The target is eukaryotic translation initiation factor 4E type 2 from Blastocystis.

Target sequence: MDNVEDRRDHPLWNEYRFWRTMEYGSNKEEYEHGLQSLGSCKTVEEFWKLYCSLPVIGTEGTTNYSFFRNGIEPLWEDPANANGGRITVSLGESQLLPYLWETLLLTTIGEQFNVGKEICGVSVTVKKDGTTLCVWTRTAGNMKVTNQIESVLKTVWNAPYNIRFFYKRNHIAPDPASKPDRKPAASEGKPAAPERAAVPERSAAKKKPVANRFAFLFDDDE

Starting binder: MIKEALYKVLDEYGPFKDPKLRLAYLRLMKELYSPNGPKTKEEAEELAEEFREAVERYKKERQ

Computed backbone of the complex, before any changes:
Amino acid sequence: MDNVEDRRDHPLWNEYRFWRTMEYGSNKEEYEHGLQSLGSCKTVEEFWKLYCSLPVIGTEGTTNYSFFRNGIEPLWEDPANANGGRITVSLGESQLLPYLWETLLLTTIGEQFNVGKEICGVSVTVKKDGTTLCVWTRTAGNMKVTNQIESVLKTVWNAPYNIRFFYKRNHIAPDPASKPDRKPAASEGKPAAPERAAVPERSAAKKKPVANRFAFLFDDDE
Amino acid sequence: MIKEALYKVLDEYGPFKDPKLRLAYLRLMKELYSPNGPKTKEEAEELAEEFREAVERYKKERQ
């Protein structure tokens, strides 16, 4: 048992909750049927205890994790999500996934998007045919909000390749049973993000130095 | 305690307004809970000093 010393916890601005669905197919009902809460956090310490207790993302087969403001479920039917949308990044196979997911979570709890209550939550979906990261926003079609979120993500991710963003509206009514390769033009309010090719050719850091965990502060010359 | 140096530098330096500095601060806190965090007092002291040096350099370069 560790010695308990008087350490102050670092409160978050907002309480957040982790959610998980495993082993689901391609339909919404299977996703929702398996949805389970993994717990909430009000402090950075609670966040790390919970996050570090989970397997490394990408090691569990078909899995969805969601991290939402407490009181908002990661479902289109939630009133906070019903008229909103998702800023989406698709990855092929990528060694960057754990880094990108972790950084997205940290940007969320650190309140660094600066778009007020527009952030409902973030999610990651790992499937055999690819991985998707999402930021869920309260108001669909608000280009000022989506541009701000994308700008922040480009800065904090600092990836060695251009990240492509794709925007999708949420809907309460079921989407038509469209074929999987329907054209992206079915999405409205598409920001200027390219549609694909977020496959990295190199890791985010040129090296993974054990003694220089903060090199990301200095990677930008422009 | 092994990670005392990390607690001290966390108390000394937060919170930050700059997004990258806030991210660095949050990542330092991970080292308290990660299985890959420092295993000895010396490792924790080296990490704490590495953080301090990186933050101070970052601030200086933005003047």

Every structure and outcome here is a computer prediction, with no lab measurement behind it.

## Variant 1: E4A + L26E

Binder E4, in helix 1, has no steady target contact, while L26 in helix 2 packs against target V44, L106 and I109 and makes a backbone hydrogen bond to W48. Predicted affinity is much lower than for the starting binder, which remains the baseline. No reliable bound structure emerges. Burying a charge in a greasy patch is the likely problem, though neither swap is tested alone.

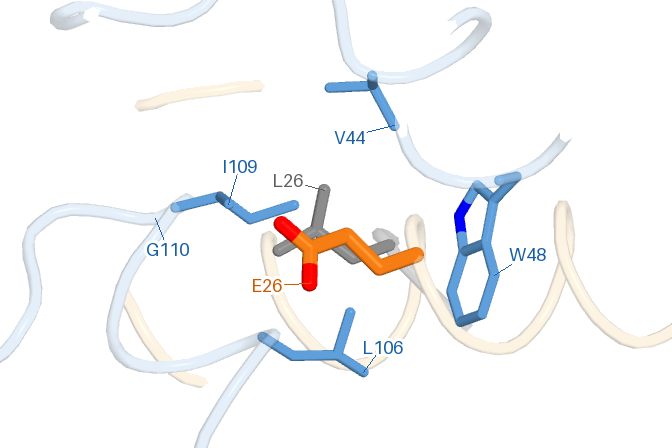
L26E overlaid on the baseline pose near target V44, W48, L106 and I109, with the old side chain gray, the new one orange and target residues blue. Each close-up shows one of several predicted models, with close polar atoms joined by dashes; some don't hold up in repeat predictions, and the text doesn't count them.

## Variant 2: Y7Q + K30I

Y7 in helix 1 rests on target R7. K30 in helix 2 lies along target W48 and C52 and forms a salt bridge with E102. The pair is expected to hurt badly, and the binder cannot be placed with confidence. Isoleucine cannot supply lysine's charge, but losing the tyrosine ring may matter too.

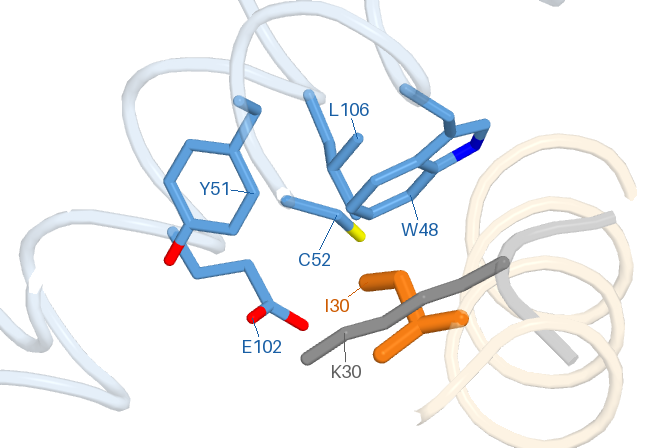
K30I overlaid on the baseline pose near target W48, C52 and E102.

## Variant 3: Y7Q + E61V

The same Y7 swap now comes with one at E61, a helix 3 residue that only grazes target F218. Predicted affinity is again far lower, with no dependable pose. Since E61 contributes so little contact, suspicion falls on the shared Y7Q.

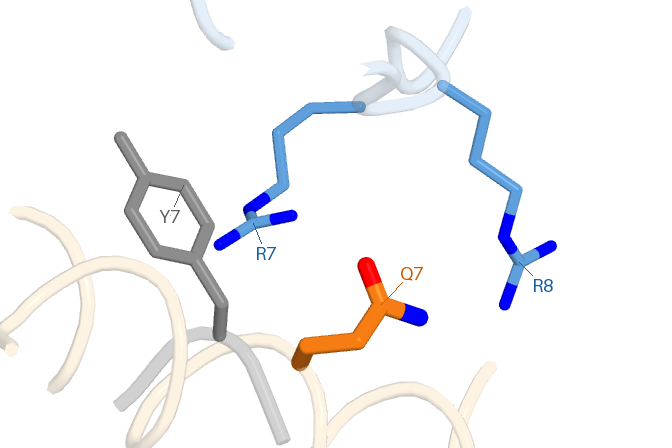
Y7Q overlaid on the baseline pose beside target R7 and R8.

## Variant 4: Y33M + E50H

Y33 in helix 2 covers target E45, W48 and K49, and E50 in helix 3 brushes target residues A211 to F214. These swaps are expected to hurt a great deal, leaving the binding mode uncertain. Methionine may be a poor substitute for a broad, flat ring, although E50H could share the blame.

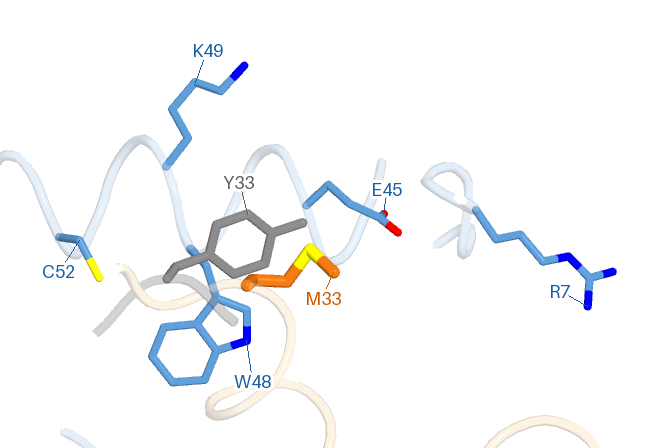
Y33M with target E45, W48, K49 and C52.

## Variant 5: P19K + R57K

P19 in helix 2 just reaches target Q112, while R57 in helix 3 leans on target F218. Predicted affinity is much lower, and no convincing complex forms. The modest original contacts don't explain so large a drop. Proline may help shape the start of its helix, and arginine's flat tip may suit an aromatic neighbor better than lysine does.

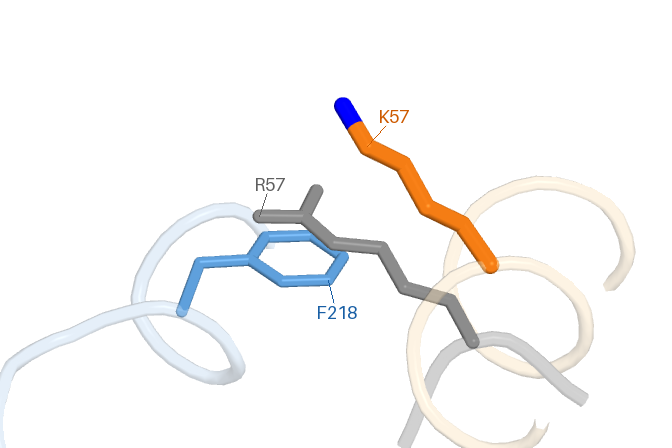
R57K next to target F218.

## Variant 6: L26N + A54F

L26 fills the target's V44/L106/I109 patch, and A54 in helix 3 sits against target F214 and F218. The combination is expected to hurt severely and gives no trustworthy pose. Both polar replacements for L26 accompany large losses, suggesting that the site needs a hydrophobic residue. Phenylalanine could also be too bulky at 54.

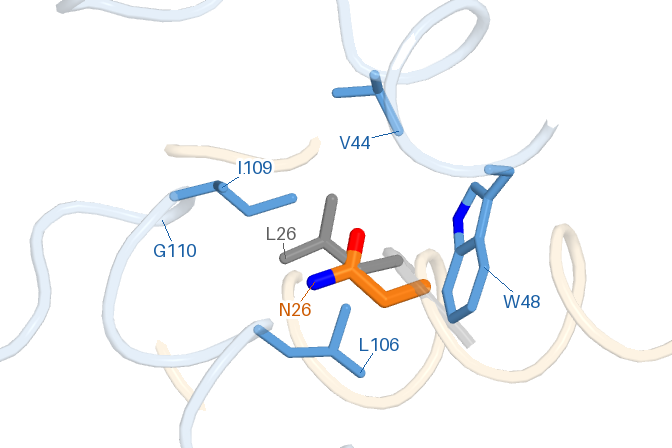
L26N overlaid on the baseline pose among target V44, W48, L106 and I109.

## Variant 7: R27I + E50M

R27 in helix 2 forms a salt bridge with target E102, hydrogen bonds to T103 and packs on L106 and F216. E50 lies at the interface's edge. Predicted affinity ends up far lower, with the binder's placement unresolved. Isoleucine can make neither polar interaction, a plausible cause, though both variants that alter E50 also fare poorly.

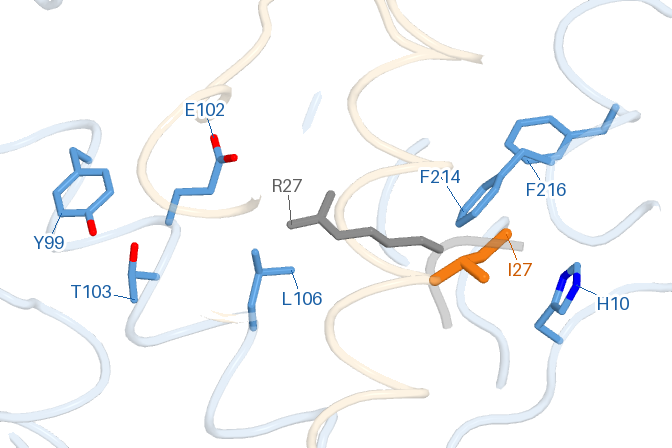
R27I with target E102, T103, L106 and F216.

## Variant 8: A24V + F51G

A24 in helix 2 nestles among target F214, F216 and L217, and F51 in helix 3 also contacts F214. Predicted affinity is lower, though the drop is less severe than the earlier ones, and the pose is again unreliable. Valine may crowd a tight space, while glycine removes a ring and tends to weaken helices.

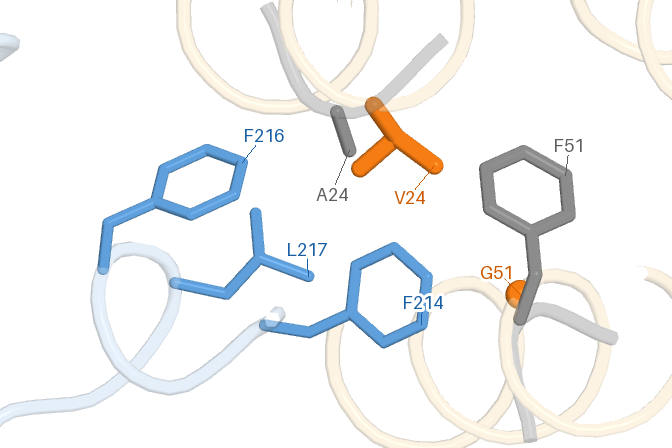
A24V + F51G near target F214, F216 and L217.

## Variant 9: L23I + E31Q

Both positions are in helix 2, where L23 packs on target L106, V156 and F216, and E31 forms a salt bridge with target R213. Predicted affinity is much higher, so this becomes the baseline.

I23 keeps the same partners, and Q31 hydrogen bonds to R213. Binder P19 now packs on target Q112, and K20 gains contact with target T155 and a hydrogen bond to the L217 backbone. Meanwhile, binder R22 and Y25 lose hydrogen bonds to target G110 and H10, and A24 loses contact with F214. Isoleucine's different shape may seat the helix better, but the credit cannot be split between the swaps.

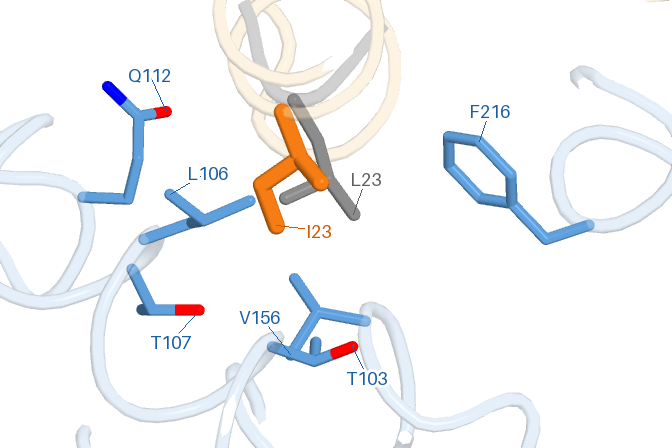
L23I with target L106, V156 and F216.

## Variant 10: F51Y + E61N

F51 packs against target F214, and E61 skims target F218. Predicted affinity is essentially unchanged, so neither swap is kept. Y51 retains the F214 contact, while N61 has no steady partner. The ring probably does the work at 51, and the light touch at 61 looks dispensable.

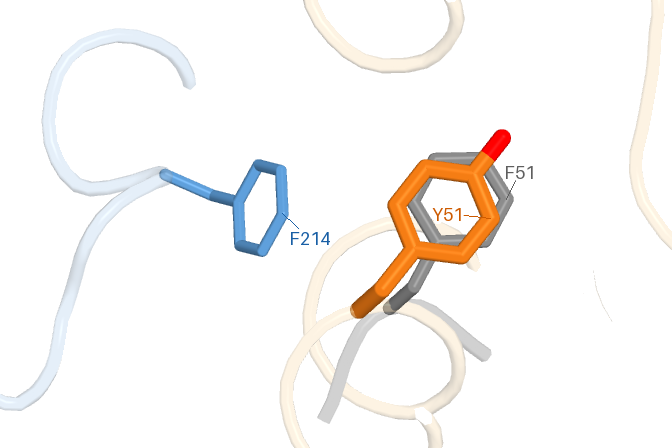
F51Y beside target F214.

## Variant 11: F16H + Y25R

In the baseline, loop residue F16 and helix 2 residue Y25 make only glancing contact with target Q112 and H10, respectively. Swapping both is expected to hurt greatly, and the baseline stands. R25 still grazes H10, but H16 has no steady contact, the binder shifts, and the contacts recently gained by P19 and K20 disappear. The original rings may support the binder's own shape.

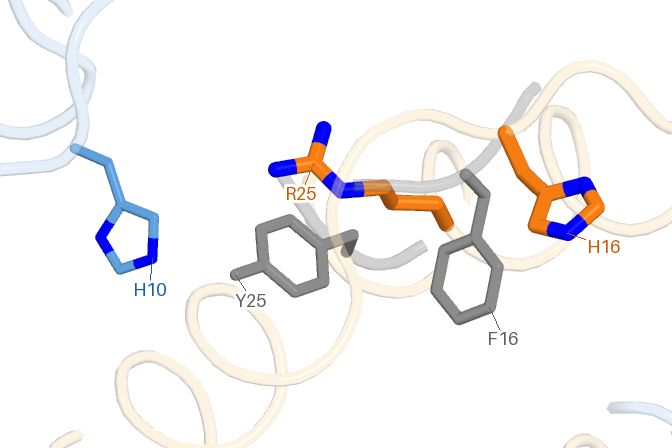
F16H + Y25R, shown with target H10.

## Variant 12: I2V + R22N

I2 in helix 1 has no steady target contact, and R22 in helix 2 packs on target Q112. This pair is expected to help, and both swaps join the baseline.

V2 likewise has no steady partner, and N22 only brushes target G110 and Q112. The gains are elsewhere: binder Y7 hydrogen bonds to target E45, the F16 backbone bonds to Q112, and A24 regains F214, although L28 loses it. A shorter residue at 22 may let the neighboring loop settle closer, but an effect of I2V cannot be excluded.

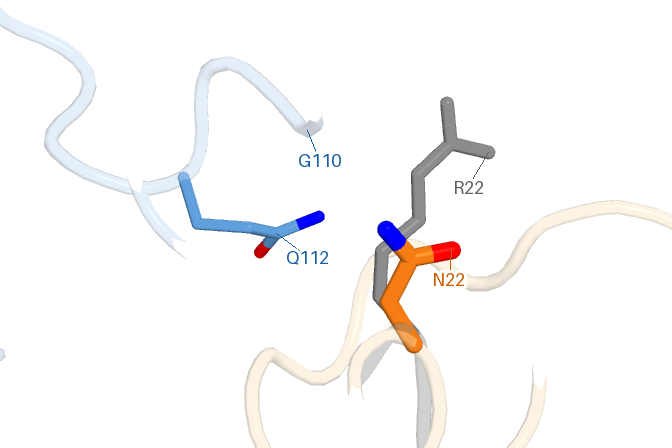
R22N near target G110 and Q112.

## Variant 13: Y25W + F51Y

Y25 lightly touches target H10, and F51 rests on target F214. Predicted affinity holds about level, so the baseline stays. W25 packs more fully on H10 and Y51 keeps F214, but binder Y7 and F16 lose their new hydrogen bonds. Both sites seem to accept another aromatic, with gains and losses perhaps canceling.

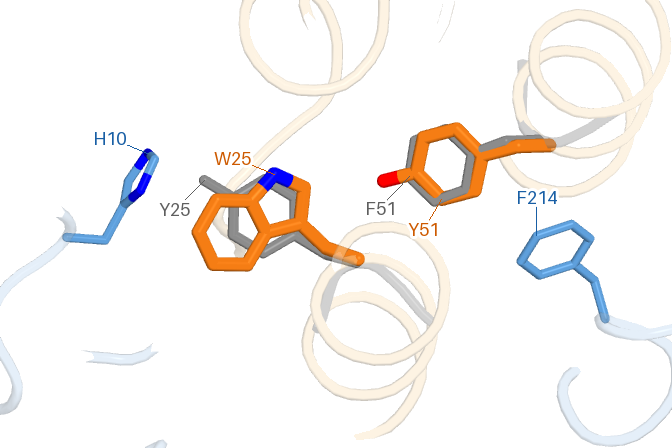
Y25W + F51Y with target H10 and F214.

## Variant 14: K20L + M29I

In helix 2, K20 packs on target T155, V156 and L217 and hydrogen bonds to N158 and the L217 backbone. M29 contacts target H10 and V44. The swaps are expected to make little difference and are not carried forward.

L20 packs on target T155, V156 and F216 without those hydrogen bonds, and I29 adds target E45 to its partners. Hydrophobic packing may compensate at 20. Binder Y7 also loses its contacts with target R8, H10 and E45, so these may not be essential.

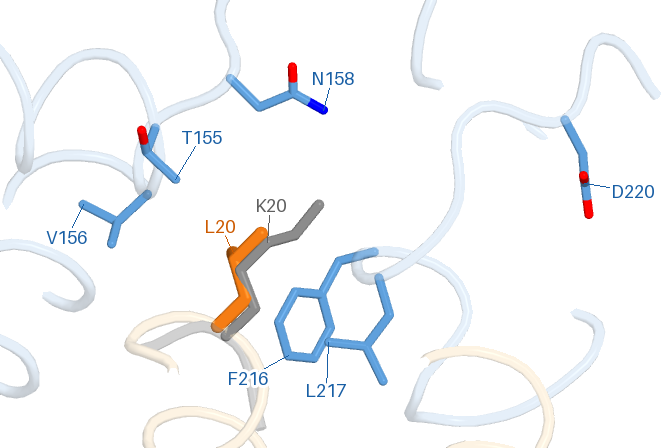
K20L with target T155, V156, N158, F216 and L217.

## Variant 15: Y7W + P19H

Baseline Y7 packs on target R8 and H10 and hydrogen bonds to E45, while P19 sits against target Q112. Predicted affinity is far lower, and both swaps are dropped.

Of those partners, W7 keeps only R8. H19 adds packing on target V152 and V156 and a backbone hydrogen bond to Q112, while binder F16 loses its bond to Q112. Given variant 14, Y7's lost contacts alone hardly explain the result. Either original residue may instead help hold the binder's shape.

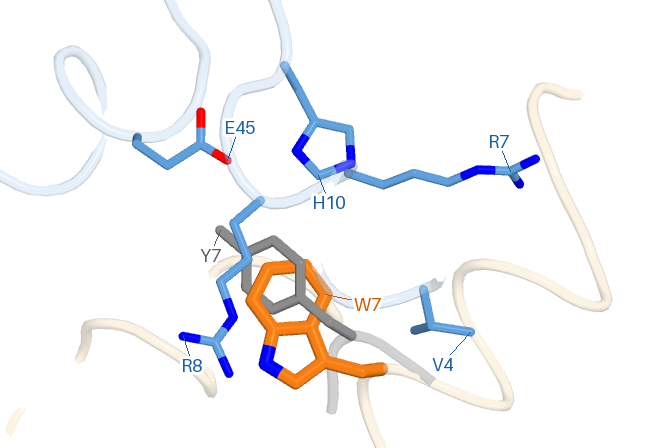
Y7W near target R8, H10 and E45.

## The best design and what the target wants

Variant 12 is best overall, carrying I2V + R22N + L23I + E31Q. Its modelled interface is confident, and its predicted affinity is much higher than the starting binder's.

Final binder: MVKEALYKVLDEYGPFKDPKLNIAYLRLMKQLYSPNGPKTKEEAEELAEEFREAVERYKKERQ

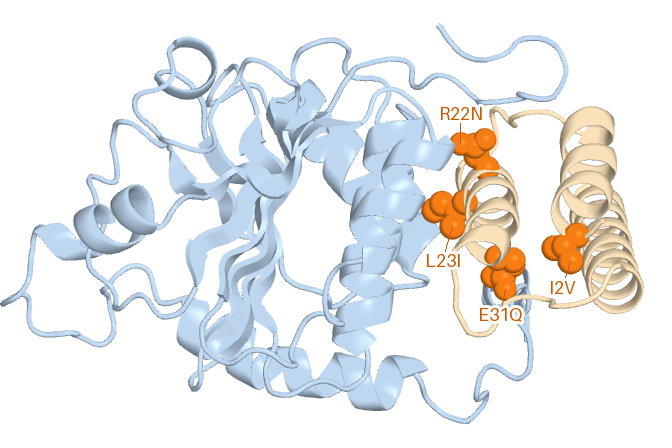
The final complex, with the target pale blue, the binder pale orange and side chains that differ from the start as orange spheres.

Because every swap comes paired, single-position preferences are inferences. The predictions favor a binder whose helix 2 carries most of the interface, with hydrophobic I23 against target L106, V156 and F216, and L26 against V44, L106 and I109. Long, positive R27 and K30 pair with target E102, aromatic Y33 covers W48, and neutral, polar Q31 suits R213.

The target's F214 to F218 stretch appears to want small residues at binder positions 24 and 54, an aromatic at 51, and packing from R57 and Y58. At the edges, the predictions favor keeping binder Y7, F16, P19, E50 and an aromatic at 25, perhaps with a short residue at 22. Positions 20, 29 and 61 look more forgiving. The main things to avoid are polar side chains at 26, loss of charge at 27 or 30, extra bulk at 24 or 54, and glycine at 51.